The target is a DUF4189 domain-containing protein from Rhodospirillales.

Target sequence: MKWFLGPLLALQVAQSDGLTPAVTLSQEAWAGYQFYLLSMGSGTGTFAVSPDGRGWGFSYCATGNCGGDNRELALAKCKERAQFDCIVFALNDRVQVQYSVQ

Starting nanobody, numbered sequentially along its chain: QVQLQESGGGLVQSGGSLRLSCAASRNDFKIFFNGWYRQAPGNQRELVASIDIGDRKHYVDSVKGRFTISRDIAENTVYLQMNSLNPEDTAVYYCKGFGLYNNEVNSYWGKGTQVTVSS

Structure prediction before any mutation:
Amino acid sequence: MKWFLGPLLALQVAQSDGLTPAVTLSQEAWAGYQFYLLSMGSGTGTFAVSPDGRGWGFSYCATGNCGGDNRELALAKCKERAQFDCIVFALNDRVQVQYSVQ
Amino acid sequence: QVQLQESGGGLVQSGGSLRLSCAASRNDFKIFFNGWYRQAPGNQRELVASIDIGDRKHYVDSVKGRFTISRDIAENTVYLQMNSLNPEDTAVYYCKGFGLYNNEVNSYWGKGTQVTVSS
């Protein structure tokens, strides 16, 4: 089913008009992201951060047969570490927000 | 359980050098971040230098060119070479690590080692 391409494109256009969230990642969060990218490889995953860029969490599936919802798990792990709600930083290897690294 | 042990602190004159070591008690723990932090009296603990799984190094501006972080993977040890020390470097230095254990990310702190730089 390719109907997700349409909603994804619409969401990207709507967010690009006025959404410029700036997240400043700590070196710890940045290292976590690098580890996530290396471990996920060509698979799937989600990396999440807290609004202050200090809390983070991830879930990935390098093999394609892992079960679970990477987005839901990443957000939950990030919230547990950060003690507040988190946002998606990356889907697979694609960063979803503007960022800098301390 | 992983334990981190710092060593190499002490008293040194301004302009001198020290080499700090941080040894992990286990080598089956996948560490993907090591950092040196310091805390001077009355201040918050602050990152000084870090090294990640890709061997990417970071230094705060105040120590760039004077401090060098490195690691020996076979010895499970991270080092901080501190050169051209000045009294403002006086602090307790802590090492920290992140690693994967039971598919969960854990962090570990060492107990700290005192560095005192005299005028």

All structures and outcomes here are computed rather than measured, with each effect drawn from a comparison of predicted complexes.

In this model, Ser50 to Leu appears to leave the binder far worse at binding the target. Ser50 sits in CDR2 and only grazes the target's Gln27. With leucine there, the model finds no reliable placement for the binder. So light a contact is unlikely to be worth much, which suggests that the trouble is a lack of room for the larger side chain.

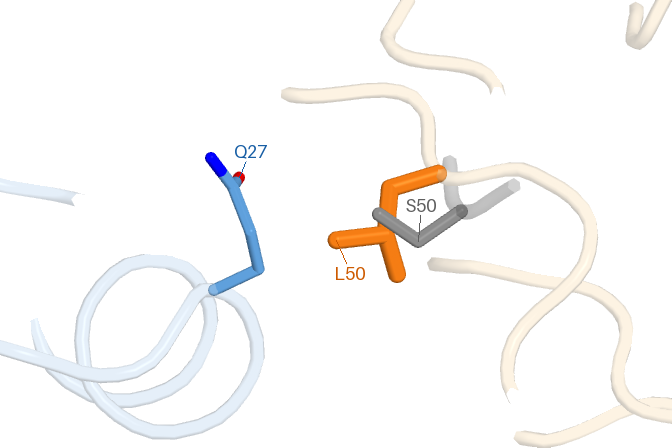
Ser50 to Leu beside the target's Gln27, with the old side chain in gray, the new one in orange and target residues in blue. Here and below, any dashes link polar atoms that lie close in one sampled model; some don't hold up in repeat predictions, and the text doesn't count them.

Introduced into the running best, still the starting design, Ser50 to Ala and Leu100 to Asn produce a large loss in predicted binding. Leu100, in CDR3, rests against the target's Phe35, while Ser50 brushes its Gln27; the mutant has no dependable pose. A polar amide is a poor substitute for leucine against an aromatic ring, but losing the serine hydroxyl may also matter.

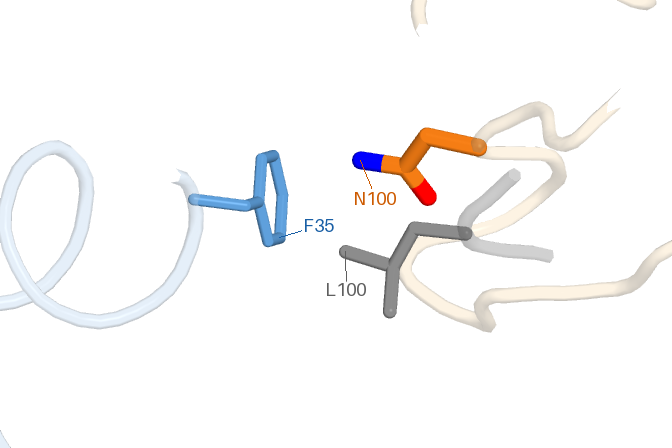
Leu100 to Asn near the target's Phe35, with the mutant laid onto the earlier design's pose.

The Ser107 to Asp mutant is a keeper, predicted to bind the target better. Ser107, in CDR3, has no lasting contact with the target, whereas aspartate forms a salt bridge with the target's Arg81. The new charge pair seems to outweigh the loss of packing between the binder's Phe33 and the target's Gln27. Asp107 joins the running best.

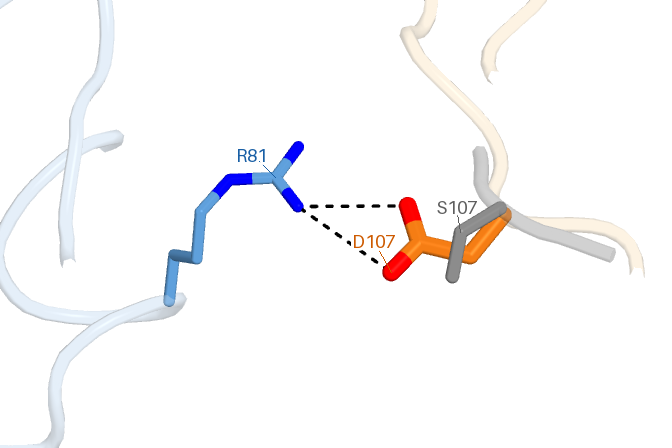
Ser107 to Asp, shown with the target's Arg81.

Per the model, Phe98 to Pro probably lowers affinity for the target sharply. Phe98, in CDR3, lies against the target's Glu28 and Trp56, and the proline mutant cannot be placed with confidence. Proline offers less packing surface, restricts the backbone and lacks an amide hydrogen, so it may disturb the loop as well as the contact.

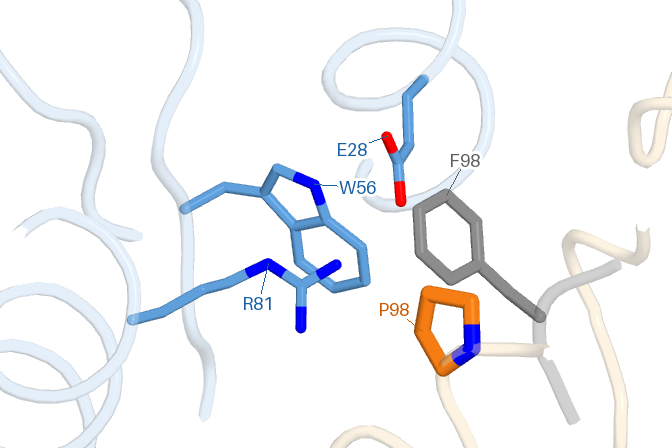
Phe98 to Pro, shown with the target's Glu28, Trp56 and Arg81.

Phe33 to Val with His58 to Arg appears to impair predicted binding. Phe33, in CDR1, covers the target's Glu28 and Ala31, but the shorter valine makes no steady contact. In CDR2, Arg58 keeps histidine's packing against the target's Gln27 and trades the hydrogen bond to it for one to the target's backbone at Gln102. The binder shifts: its Asp52 moves from the target's Ala31 to Gln34, its Phe32 leaves the target's Trp56, and its Ile53 leaves the target's Phe35. The new contacts apparently fail to repay the lost packing, and either mutation could be responsible.

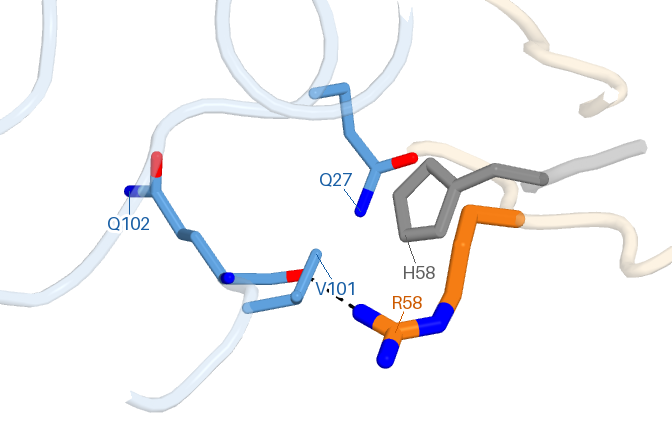
His58 to Arg, shown with the target's Gln27, Val101 and Gln102.

In this model, Phe32 to Asn appears to make the nanobody a far weaker binder. Phe32, in CDR1, sits on a nonpolar patch formed by the target's Ala31, Phe35 and Trp56. No trustworthy pose emerges with asparagine, which is probably too small and too polar to cover that patch.

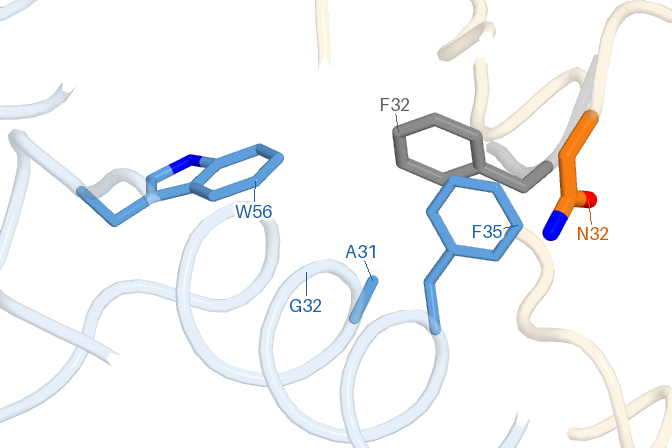
Phe32 to Asn, shown with the target's Ala31, Gly32, Phe35 and Trp56.

Introduced into the running best, Phe32 to Glu and Ile53 to Asp produce a steep drop in computed binding. Before the change, Phe32 covers the same nonpolar patch and Ile53, in CDR2, leans on the target's Phe35 and Leu38. Afterward the binder's position is uncertain. Burying carboxylates against hydrocarbon strips them of water without offering a partner, a likely cost at either position.

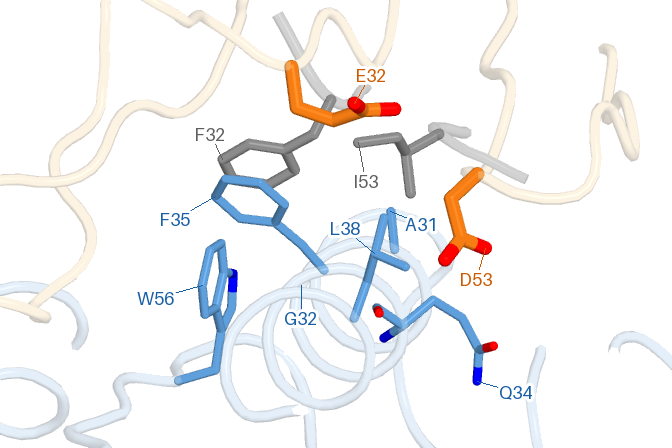
Phe32 to Glu and Ile53 to Asp, shown with the target's Ala31, Gly32, Gln34, Phe35, Leu38 and Trp56.

The mutant with Asn34 to Arg and Gly54 to Leu is one to keep, with better modelled binding. Gly54, in CDR2, has no side chain to offer, while leucine reaches the target's Leu38. In CDR1, neither Asn34 nor Arg34 holds a contact with the target. Nearby, the binder's Arg56 gains packing and a hydrogen bond with the target's Gln34, and its Asp52 comes off the target's Ala31. The leucine pairing is the most visible explanation, but an indirect contribution from Arg34 cannot be excluded. Both mutations are carried forward.

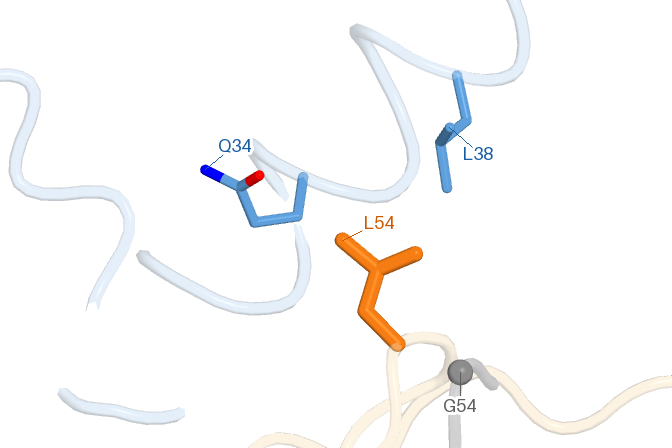
Gly54 to Leu, shown with the target's Gln34 and Leu38.

Per the model, Asn103 to Gln probably does little to alter affinity. Asn103, in CDR3, just skims the target's Lys77, and Gln103 makes a hydrogen bond to that lysine through its own backbone. Such a bond may add little if it has to compete with water. The running best keeps Asn103.

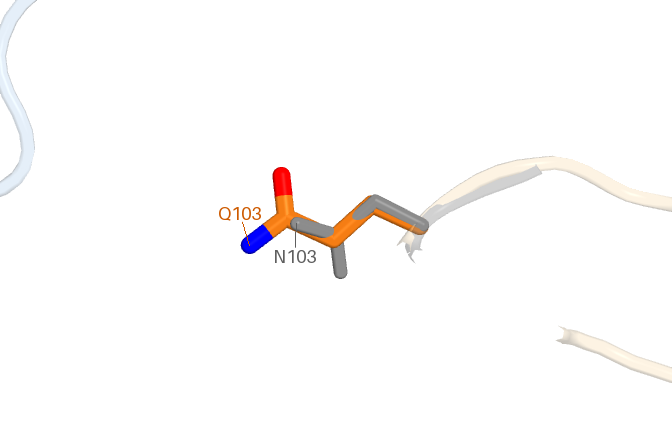
Asn103 to Gln, with no target residue close enough to be drawn.

Phe32 to Trp appears to impair predicted binding severely. Tryptophan stays on the target's Phe35 and reaches its Leu38, but gives up the target's Ala31 and Trp56. The binder's Phe98 picks up the target's Ala31 and Gly32, while its Ile53 loses the target's Phe35 and its Asp107 ends up near the like charge of the target's Glu28. Being aromatic is evidently not enough here: the larger ring seems not to fit where phenylalanine does.

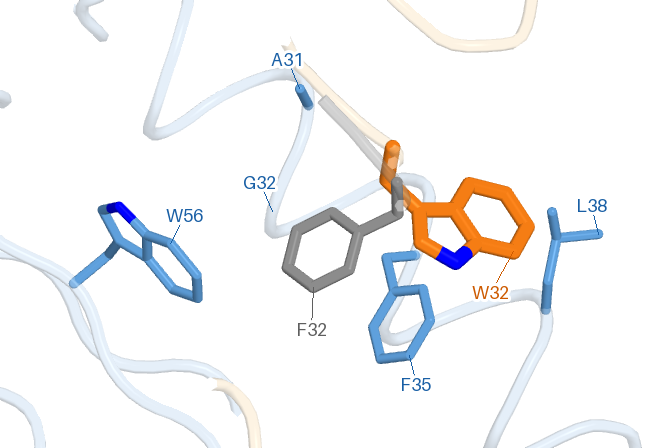
Phe32 to Trp, shown with the target's Ala31, Gly32, Phe35, Leu38 and Trp56.

In this model, Leu54 to Asp appears to leave the binder much worse at binding the target. The contact with the target's Leu38 disappears with nothing in its place, and the binder's Arg56 no longer lies against the target's Gln34. This single mutation supports the value of a nonpolar side chain at position 54, though some of the penalty may come from the added charge.

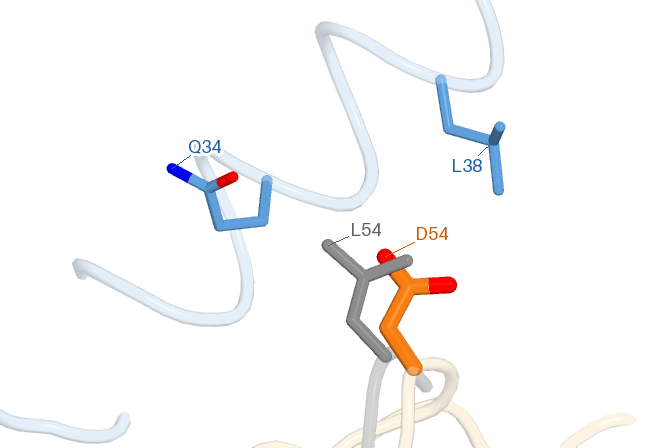
Leu54 to Asp, shown with the target's Gln34 and Leu38.

Introduced into the running best, Phe32 to Ile and Asn103 to Gln produce a loss in predicted binding. Isoleucine holds on to the target's Phe35 but misses its Ala31 and Trp56. Position 103 only grazes the target's Lys77 with either side chain. Since Gln103 alone is about neutral, Ile32 is the likely cause: it is suitably nonpolar but seems too short to span the patch.

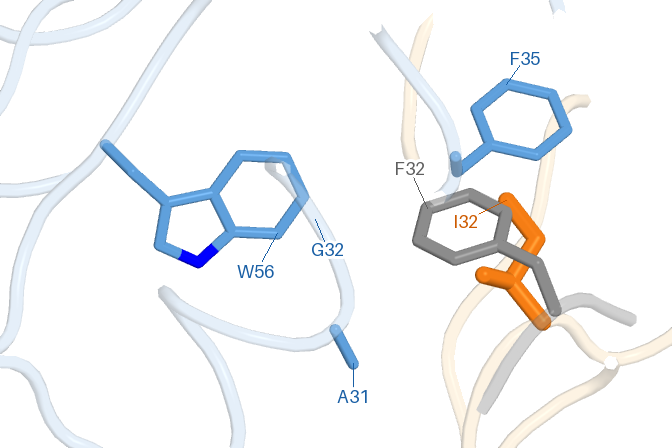
Phe32 to Ile, shown with the target's Ala31, Gly32, Phe35 and Trp56.

The mutant with Phe32 to Leu and Phe98 to Tyr is one to drop, predicted to bind far worse. Like isoleucine, Leu32 retains only the target's Phe35. Tyr98 forms a hydrogen bond to the target's Glu28 and lies against its Phe35 and Trp56. The binder moves, bringing its Leu100 onto the target's Phe58 and Tyr60 but pulling its Phe33 and Leu47 off the target helix that carries Gln27, Glu28 and Ala31. Giving up that packing may be the main cost, though the share of each mutation is unknown.

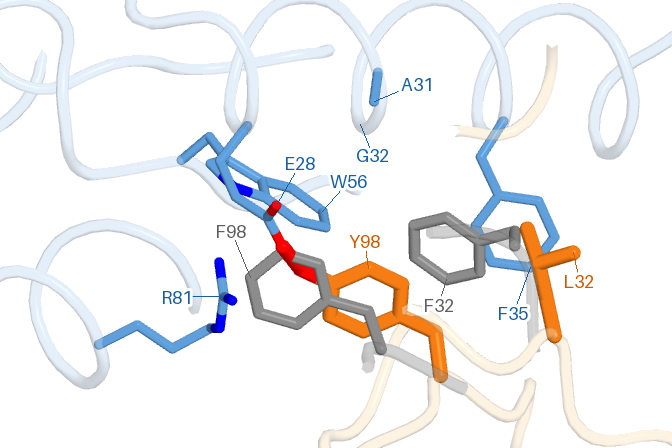
Phe98 to Tyr and Phe32 to Leu, shown with the target's Glu28, Ala31, Gly32, Phe35, Trp56 and Arg81.

Per the model, Phe33 to Leu with Leu54 to Lys probably lowers affinity a great deal. Leu33 loses the target's Glu28 and Ala31, and Lys54 loses the target's Leu38. In the altered pose, the binder's Arg34 finds the target's Ala31 and Gln27 backbone, but its Phe32 slips off the target's Ala31 and Trp56. Both mutations remove packing, so both may contribute.

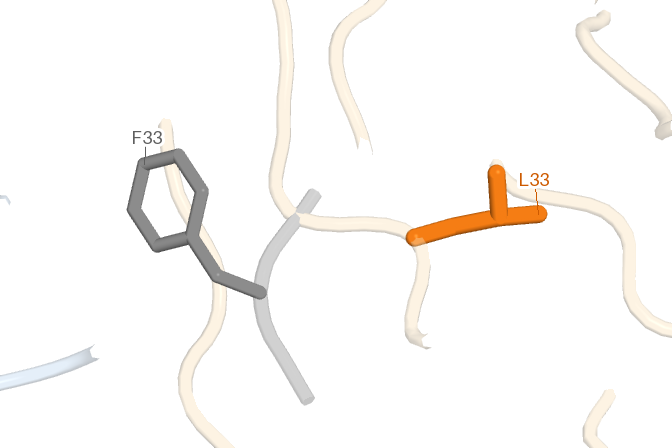
Phe33 to Leu, with the old binder laid onto the new pose and no target residue close enough to be drawn.

Phe98 to Ile with Asn103 to Gln appears to improve predicted binding. Ile98 meets the target's Glu28 and Trp56 just as phenylalanine does, Gln103 stays in marginal contact with the target's Lys77, and the binder's Phe33 regains the target's Gln27. Because Gln103 alone makes little difference in this same background, Ile98 probably accounts for the gain. The contacts hardly explain it, although a more compact side chain may let its neighbors settle closer. Both mutations enter the running best.

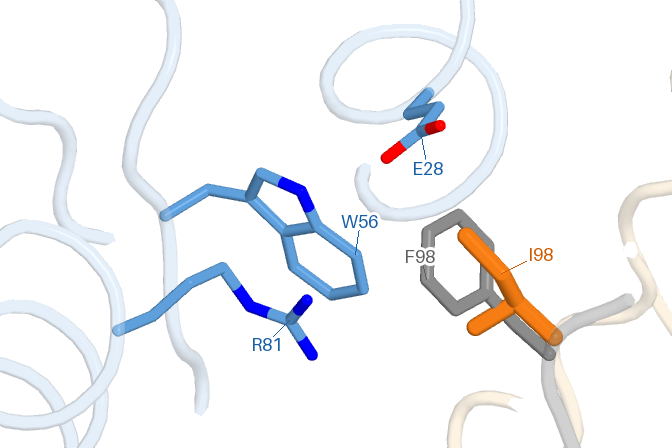
Phe98 to Ile, shown with the target's Glu28, Trp56 and Arg81.

In this model, Phe33 to Glu and Arg56 to Asp appear to weaken binding greatly. In the running best, Phe33 spans the target's Gln27, Glu28 and Ala31, and Arg56, in CDR2, lies along the target's Gln34. The mutant has no reliable pose. Glu33 would put a negative charge beside the target's Glu28, and Asp56 may be too short to replace arginine.

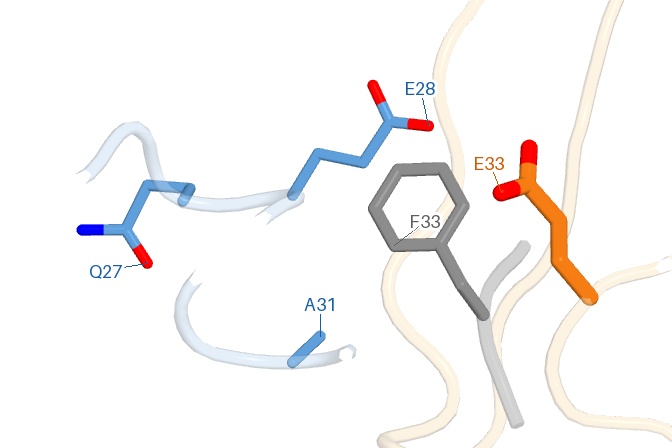
Phe33 to Glu, shown with the target's Gln27, Glu28 and Ala31.

Introduced into the running best, Phe33 to Leu and Arg56 to Phe produce a large loss in modelled binding. The same contacts are at stake, and again the model cannot settle on a placement. No acid is added this time, which hints that the size and flat shape of Phe33 matter. Still, every replacement of Phe33 comes with a second mutation, and here the loss of Arg56 could also be to blame.

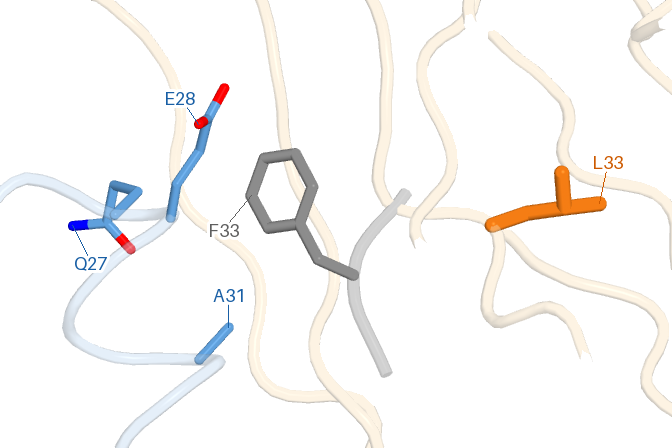
Phe33 to Leu near the target's Gln27, Glu28 and Ala31, with the mutant laid onto the earlier design's pose.

The mutant with Ile53 to Leu and His58 to Asn shows no real gain or loss in predicted binding. Leu53 keeps the target's Phe35 and adds its Leu38. Asn58 stays against the target's Gln27 but lacks histidine's hydrogen bond, and the binder's Arg56 comes away from the target's Gln34. These changes may cancel, or each may be minor. Neither mutation is kept.

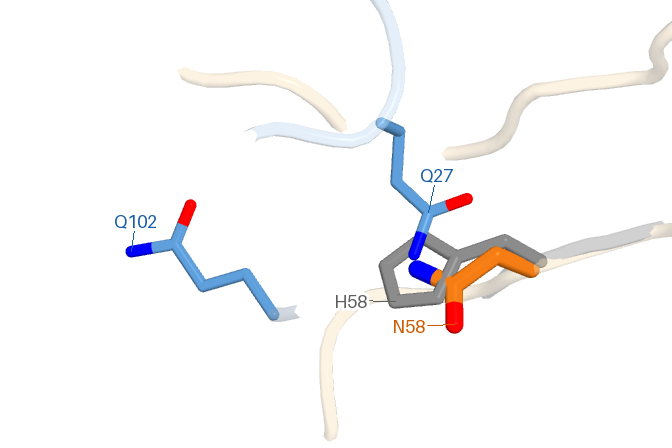
His58 to Asn, shown with the target's Gln27 and Gln102.

The best design overall carries Asn34 to Arg, Gly54 to Leu, Phe98 to Ile, Asn103 to Gln and Ser107 to Asp. It is predicted to bind far better than the starting nanobody, and its interface is modelled with confidence.

Final sequence: QVQLQESGGGLVQSGGSLRLSCAASRNDFKIFFRGWYRQAPGNQRELVASIDILDRKHYVDSVKGRFTISRDIAENTVYLQMNSLNPEDTAVYYCKGIGLYNQEVNDYWGKGTQVTVSS

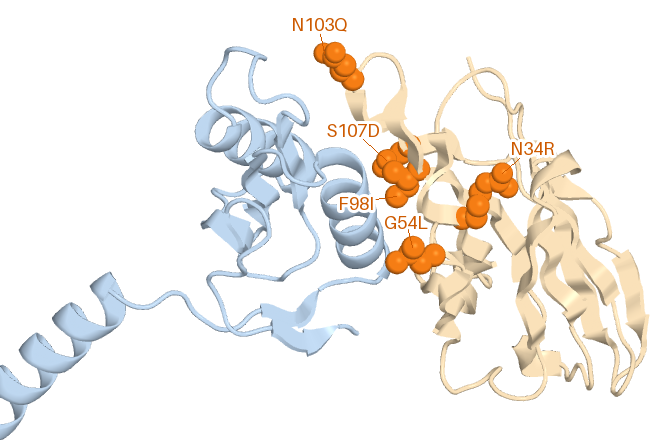
The whole final complex, with the target in pale blue, the binder in pale orange and the side chains that differ from the start as orange spheres.

The predictions favor a binder that covers the target's nonpolar surface at Ala31, Gly32, Phe35, Leu38 and Trp56 with closely fitting side chains. The clearest preference is phenylalanine at binder position 32, where every mutant with a smaller, larger or polar residue fares worse. Phe33 also looks worth keeping, on the evidence of paired mutations. Around these rings the model favors aliphatic residues: Ile98 against the target's Glu28 and Trp56, Leu54 against its Leu38, and Ile53 (or perhaps leucine) and Leu100 against its Phe35. The binder's Val105, never varied, extends this cover to the target's Phe58.

Among polar contacts, the predictions favor an aspartate at binder position 107, paired with the target's Arg81. The best design also keeps Tyr37 and Lys96 bonded to the target's Glu28, Leu47 and His58 at its Gln27, and Arg56 at its Gln34, though none of these is tested alone. Arg34 and Gln103 are carried along without a demonstrated benefit of their own. The changes to avoid are charged or polar side chains facing the nonpolar surface, extra bulk at binder position 50, proline at 98, and substitutions that gain new contacts while drawing Phe32 or Phe33 away from their partners on the target.